The target is a peptidyl-prolyl cis-trans isomerase from Gammaproteobacteria.

Target sequence: MKISKGTVVQFHYRIKDLDGKELESNFNDQAVAYLHGYNNMMPGIEKSLESMSKGDLLEAELEAAETYGEIQPDSEQRIPVKHLLSAEKKPKWKAGMTAVVNSEQGQREVTILKVGKFMVTIDTNHPLAGKTLQFEFQVDDVRAATDEEIEHGHAHGAGGHHH

Starting binder sequence: GREERREMHRRALEAQSMASSLMDMQYEMRRLARIIREEGGRAAREARRRYRRTARAHARLREEHLRLVGRLVPREVSPLLSLLLPFMFRASR

Predicted complex (target, then binder):
């Protein structure tokens, strides 16, 4: 079965910067699963995996616009500290830390620029925004989505915890 | 180390599973809301009961999900969260 709209894809990946430094990989862990063609994955990854099949290997160099986005100027915002997600009751935020902000548009990874008493200044660009990145893909499985997955617009059984 | 990365990976996949469940609950609540508006009578009463139950379960799972994501926020860049969580901001514009 070839990857196309309405297939659930399981894959392994490696992400490197242009100097060859590994930023992330799941090759020693569980595959990632997603419903293809429903805007559930970055455009560059969906385009790279289109028409591939179980067992295929691919290397692709992907531009920022296709992954974590171009750097947007004037992306500094001041927000209440309480809007930063934390497991700790009183987290000690510092400039340079990455945090997740929960907003109306969804959760967003941001960089903390300044820490005040009740407010923080953040950069809303993703920490990898503006970067061209090297991707390695291994397609582990491709299946047709169930009618429920199509209706809901996302894969069920991601992460191998479903019955 | 290597064990810590594997555990973060497992937790990120768990967060994705919770996100999928939250989306399913939101879909079910919208479906029930339509029944409440459009059908009336016994069907609407049953749908209201299921709606309230689903909304409570959603609120509990949402709190658990947000707490898990807050534990996964790394001191360094985390490409995995952006790949796995359907509600992360994407460069799909």
């Amino acid at each position: 079965m070839k990857i196309s709209k309405g297939t659930v894809v399981q894959f392994h990946y490696r992400i490197k910067d242009l100097d060859g430094k590994e930023l992330e990989s799941n090759f020693n862990d569980q595959a990632v699963a997603y419903l293809h063609g429903y805007n559930n994955m970055m455009p560059g990854i969906e385009k790279s995996l289109e028409s591939m099949s179980k067992g295929d290997l691919l290397e692709a160099e992907l531009e920022a616009a296709e992954t974590y986005g171009e750097i947007q100027p004037d992306s500094e915002q001041r927000i209440p500290v309480k809007h930063l997600l934390s497991a700790e009751k009183k987290p000690k935020w510092k400039a340079g830390m990455t945090a997740v902000v929960n907003s109306e548009q969804g959760q967003r990874e941001v960089t903390i620029l300044k820490v005040g008493k009740f407010m923080v200044t953040i950069d809303t660009n993703h920490p990898l925004a503006g970067k061209t990145l090297q991707f390695e893909f291994q397609v582990d499985d491709v299946r047709a989505a169930t009618d429920e997955e199509i209706e809901h617009g996302h894969a069920h059984g991601a992460g191998g915890h479903h019955h | 180390g290597r064990e810590e990365r594997r555990e973060m990976h497992r937790r990120a996949l768990e967060a994705q599973s919770m996100a999928s469940s939250l989306m399913d609950m939101q879909y079910e609540m919208r479906r029930l809301a339509r029944i409440i508006r459009e059908e009336g009578g016994r069907a609407a009463r049953e749908a209201r009961r299921r709606y309230r139950r689903t909304a409570r379960a959603h609120a509990r799972l949402r709190e658990e999900h947000l707490r898990l994501v807050g534990r996964l926020v790394p001191r360094e860049v985390s490409p995995l969260l952006s790949l796995l969580l359907p509600f992360m901001f994407r460069a799909s514009r």

All structures and binding outcomes here are computed, not measured.

## Variant 1

Is the L66F/S78Y variant a weaker or stronger partner for the target?

Weaker, by prediction, so the starting design remains the baseline. Binder Leu66, in helix 2, rests against target Gln107, while the binder's loop residue Ser78 grazes target Glu109. The aromatic replacements may be too bulky, but the variant cannot be reliably placed, leaving the cause uncertain.

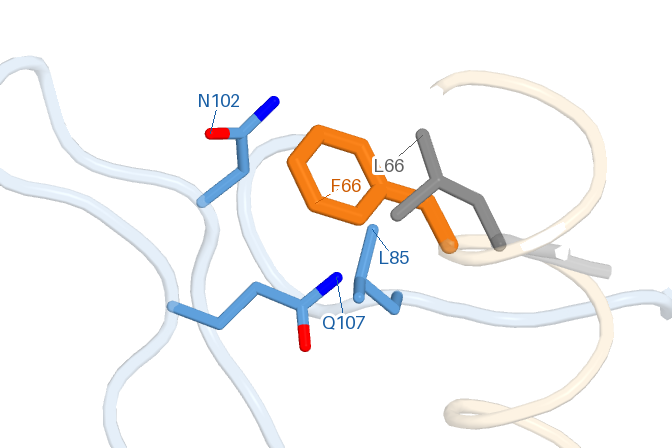
L66F, with the old side chain gray, the new one orange, and target Leu85, Asn102 and Gln107 blue. Throughout, dashed lines are the polar contacts of just the one model drawn; the text follows the consensus of the predictions, so the two can differ.

## Variant 2

Relative to the baseline, is L80H a tighter or looser binder?

Looser, as modelled, so leucine stays. Binder Leu80, in helix 3, lies against target Glu24. The site may prefer a nonpolar side chain, though histidine yields no dependable structure to confirm this.

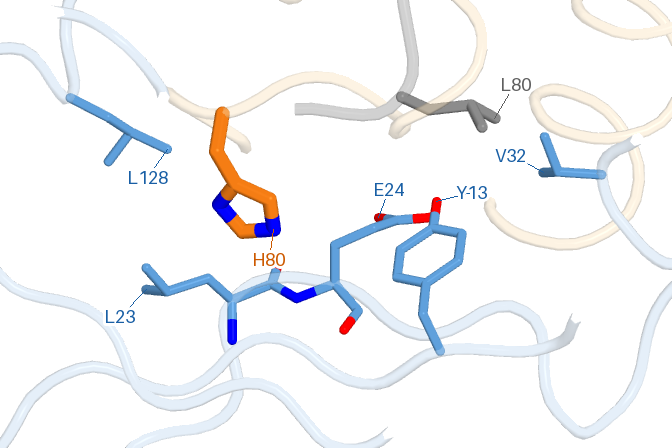
L80H overlaid on the baseline pose, near target Tyr13, Glu24 and Val32.

## Variant 3

Does E76S raise, lower or preserve binding?

It preserves predicted binding, and the baseline stands. Glu76, in the binder's loop, only brushes target Thr98, and serine makes no lasting contact, so there is apparently little to lose.

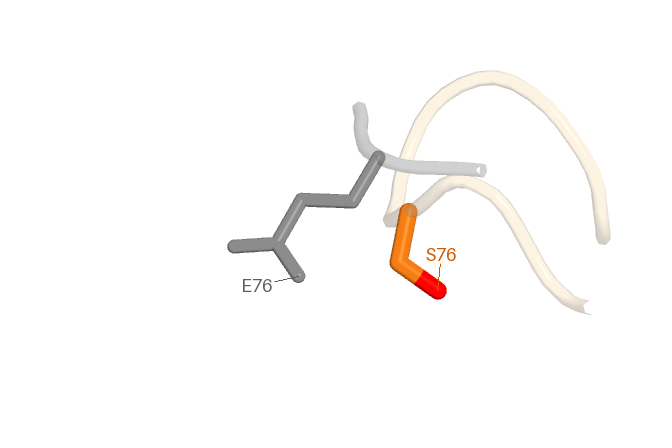
E76S, with no target residue close enough to show.

## Variant 4

What do H9R, G70I and S92L together do to affinity?

They raise predicted affinity, and all enter the baseline. In helix 1, binder Arg9 replaces histidine's hydrogen bond to target Glu24 with salt bridges to Glu24 and Asp29. In helix 2, binder Ile70 packs against target Leu85, Ser86 and Ala87, which glycine hardly reaches. In helix 3, binder Leu92 gains contact with target Gln107. Charge pairing and added packing could both help, but their shares cannot be separated.

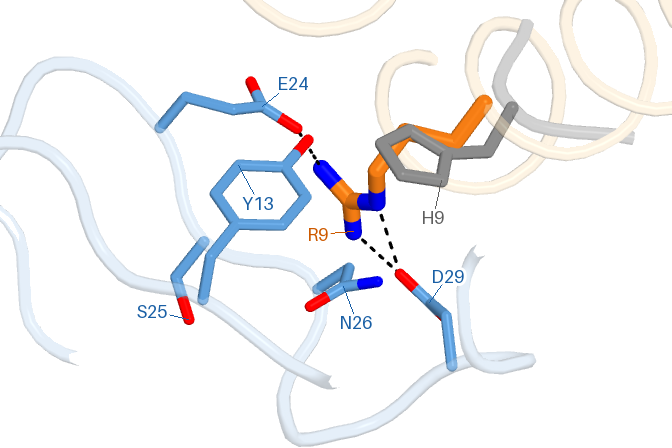
H9R beside target Glu24, Asn26 and Asp29.

## Variant 5

How does L85R stack up against the baseline on binding?

Behind it in the prediction, so it is dropped. In helix 3, binder Leu85 trades packing on target Glu109 for a salt bridge, while binder Phe89 loses contact with target Arg108. The charge pair apparently fails to repay the lost packing.

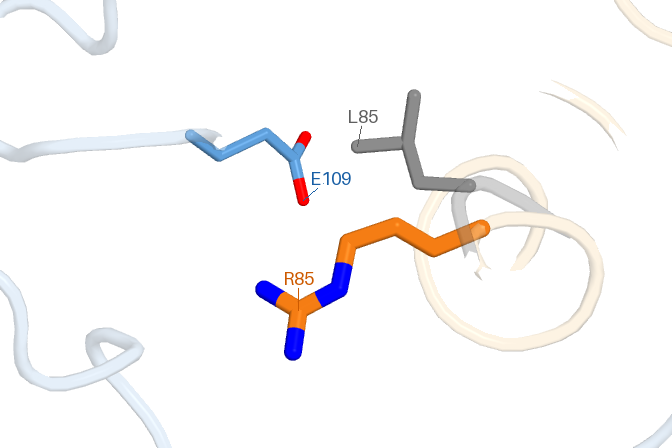
L85R beside target Glu109.

## Variant 6

Should L85R with R93T be prioritized when choosing binders to make?

No, predicted binding falls sharply. Binder Arg85 now only skims target Glu109 and His126, and replacing the binder's terminal Arg93 removes a hydrogen bond to the backbone of target Gln105. Since L85R alone costs less, R93T probably adds to the damage.

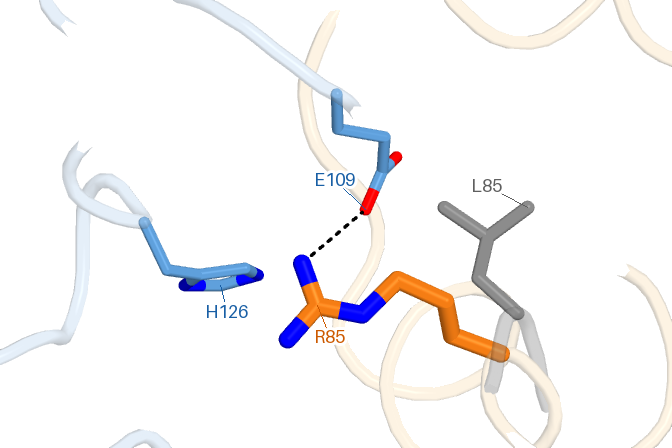
L85R near target Glu109 and His126.

## Variant 7

Does E76A with L83M make a weaker or stronger partner?

Stronger, the prediction suggests, and both changes join the baseline. Binder position 76 has no stable contact before or after. In helix 3, binder Met83 meets target Met41, Met42 and Ile45, just as leucine does. Flexible methionine may fit this hydrophobic pocket better, but the contacts do not settle the cause.

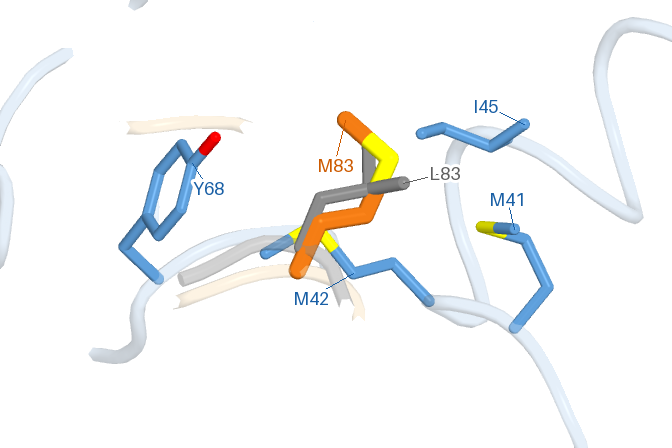
L83M among target Met41, Met42, Ile45 and Tyr68.

## Variant 8

Is P74Q a tighter or looser binder than the baseline?

Much tighter, as computed, and it becomes the baseline. Binder position 74 touches target Trp93 either way, while binder Ile70 gains packing against target Val100. Proline constrains the backbone and lacks an amide hydrogen, so replacing it may let helix 2 settle better.

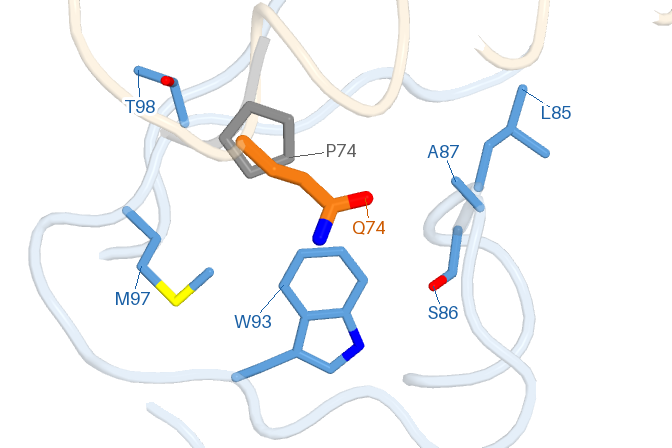
P74Q near target Ala87, Trp93 and Thr98.

## Variant 9

Does L13F with R90E raise, lower or preserve binding?

It greatly lowers predicted binding, and neither change is kept. In helix 1, binder Phe13 extends packing from target Gln30 to Ala31 and Val32. In helix 3, however, binder Glu90 loses arginine's hydrogen bonds to target Asn40 and the Asn39 backbone. Glutamate's side chain cannot donate such bonds, making it the likelier culprit.

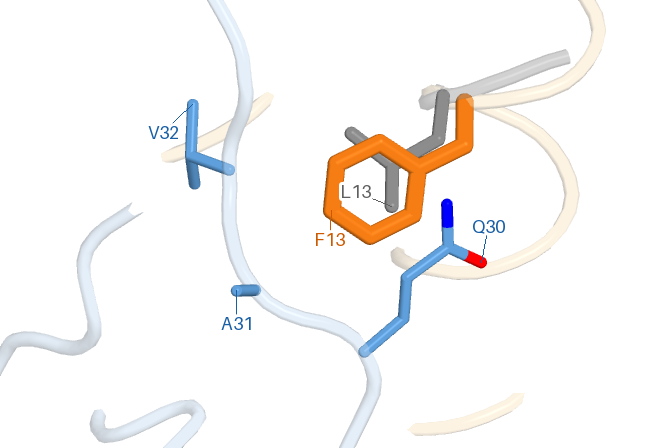
L13F beside target Gln30, Ala31 and Val32.

## Variant 10

What does R9F do to affinity?

It lowers modelled affinity, so arginine stays. Binder Phe9 lies against target Asn26, Asp29, Gln30 and Val32 but forfeits the salt bridge to Asp29. This acidic patch seems to value positive charge above extra surface.

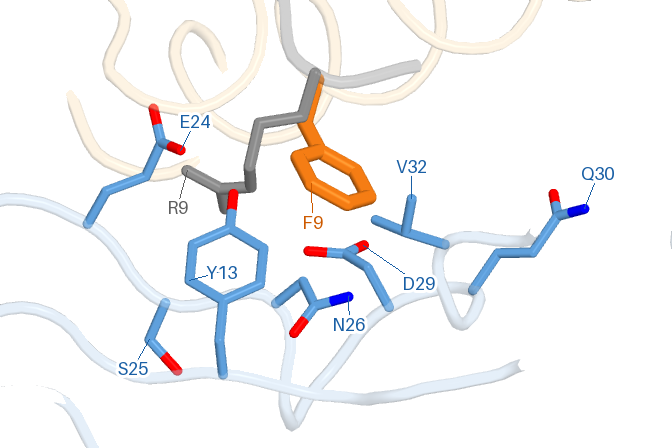
R9F near target Asn26, Asp29, Gln30 and Val32.

## Variant 11

How does V77M with L80I compare with the baseline?

It trails in predicted binding and is set aside. In the binder's loop, Met77 keeps target Pro127 and adds Thr98, Glu109 and His126. Binder Ile80 retains leucine's contacts with target Tyr13 and Glu24. The contacts do not explain the decline.

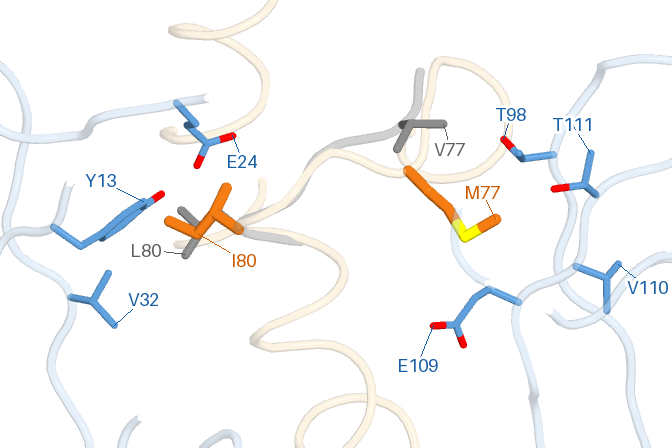
V77M and L80I near target Tyr13, Glu24, Thr98 and Glu109.

## Variant 12

Does P79V deserve priority?

No, expected binding drops steeply. Binder Pro79, early in helix 3, nestles against target Glu24 and Leu128, and its backbone hydrogen-bonds to target Tyr68. The valine variant has no trustworthy bound structure. Proline's ring may hold this segment in shape.

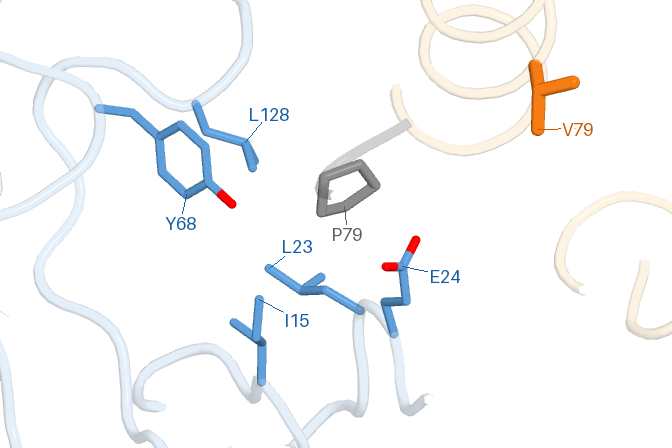
P79V overlaid on the baseline pose, near target Glu24, Tyr68 and Leu128.

## Variant 13

Is R71Q a weaker or stronger partner?

Neither, by prediction, so the baseline keeps arginine. Either residue at binder position 71, in helix 2, leans on target Ala87, suggesting that the charge is dispensable.

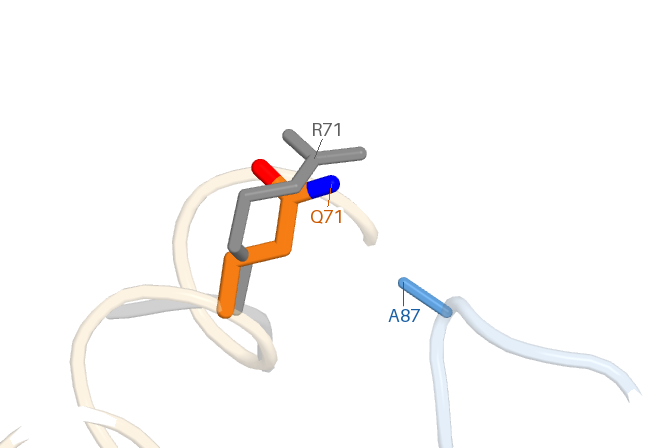
R71Q beside target Ala87.

## Variant 14

Is the Q16Y/D24S/V73E variant tighter or looser than the baseline?

Far looser, as modelled, so it is discarded. In helix 1, binder Tyr16 preserves a hydrogen bond to the backbone of target Ala33. Binder Ser24 still bonds to target His152 but loses aspartate's bonds to His154, His156 and His162. In helix 2, binder Glu73 gives up target Ala99 and brings negative charge near target Glu109. Lost bonds and repulsion may both contribute.

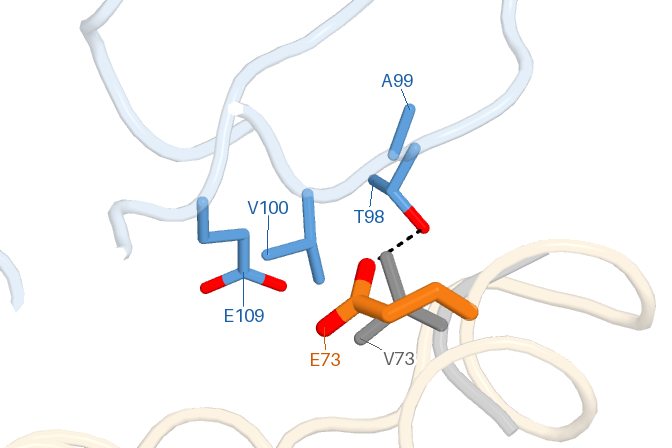
V73E near target Thr98, Ala99, Val100 and Glu109.

## Variant 15

Does Y27R with M83W raise, lower or preserve binding?

It lowers computed binding, and the baseline holds. In helix 1, binder Arg27 hydrogen-bonds to the backbone of target Glu151 instead of its side chain. Binder Trp83 reaches additional target residues, including Phe11, Tyr68 and Phe135, but binder Pro79 loses target Leu128. The large ring may displace its neighbors, though neither change is tested alone.

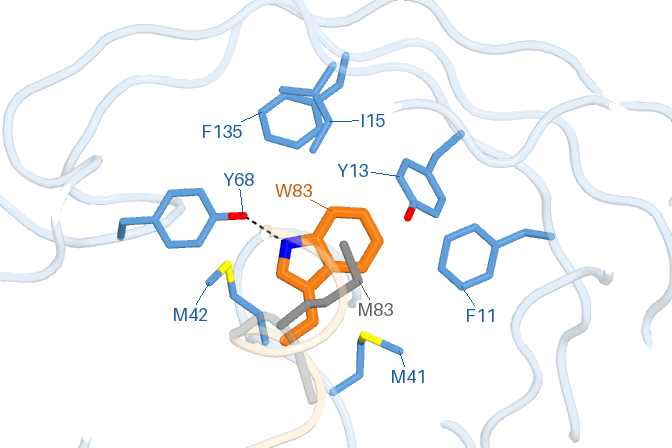
M83W among target Phe11, Met41, Tyr68 and Phe135.

## Variant 16

What do R9F, Y27F and Q74S do to affinity?

They lower predicted affinity and are not kept. Binder Phe9 again loses the salt bridge to target Asp29, binder Phe27 lacks the hydroxyl that bonds to target Glu151, and binder Ser74 scarcely reaches target Trp93. R9F is unfavorable alone, so the other changes' costs are unclear.

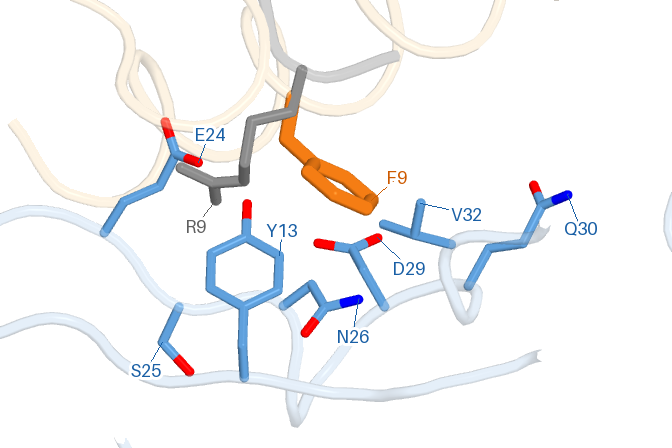
R9F near target Tyr13, Asn26, Asp29 and Val32.

## Variant 17

How does Y27R/S82N/F89L stack up against the baseline?

Far behind in predicted binding, although binder Arg27 forms a salt bridge with target Glu151. In helix 3, binder Asn82 loses serine's hydrogen bond to target Glu109. Binder Leu89 only grazes target Gln107, whereas phenylalanine spans Val100, Gln107 and Arg108. These losses plausibly outweigh the new charge pair.

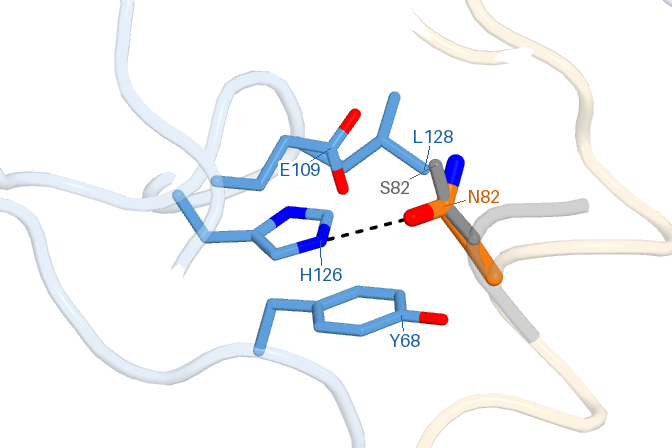
S82N near target Tyr68, Glu109 and His126.

## What this target wants

The best design, predicted to bind far better than the start, is variant 8, carrying H9R, G70I, P74Q, E76A, L83M and S92L.

Final sequence: GREERREMRRRALEAQSMASSLMDMQYEMRRLARIIREEGGRAAREARRRYRRTARAHARLREEHLRLVIRLVQRAVSPLLSMLLPFMFRALR

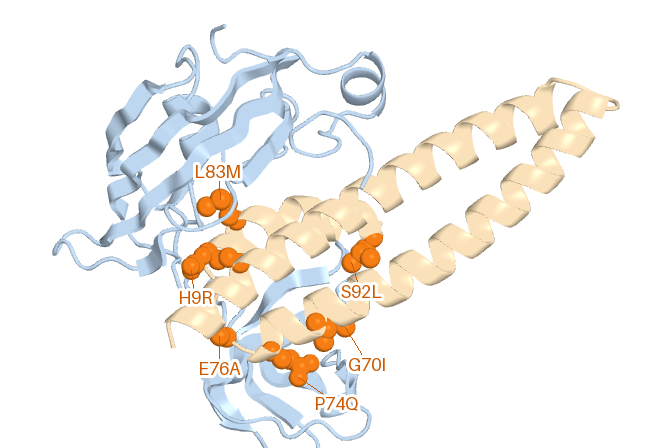
The final complex, with the target pale blue, the binder pale orange and changed side chains as orange spheres.

Along binder helix 1, the predictions favor polar partners: Arg9 for the target's acidic patch, Asp24 for its histidine cluster and Tyr27 for its Glu151. In binder helix 2, they favor nonpolar Ile70 and Val73, with glutamine over proline at 74. Binder positions 71 and 76 appear tolerant.

In binder helix 3, they favor Pro79, Leu80, a small hydrogen-bonding Ser82 and a flexible, hydrophobic Met83. Leu85, Phe89 and Leu92 of the binder supply packing, while its Arg90 and terminal Arg93 are favored as hydrogen-bond donors. Several of these preferences rest on changes made together.

The predictions argue against replacing binder Pro79, placing negative charge at binder positions 73 or 90, and adding bulk merely to touch more of the target.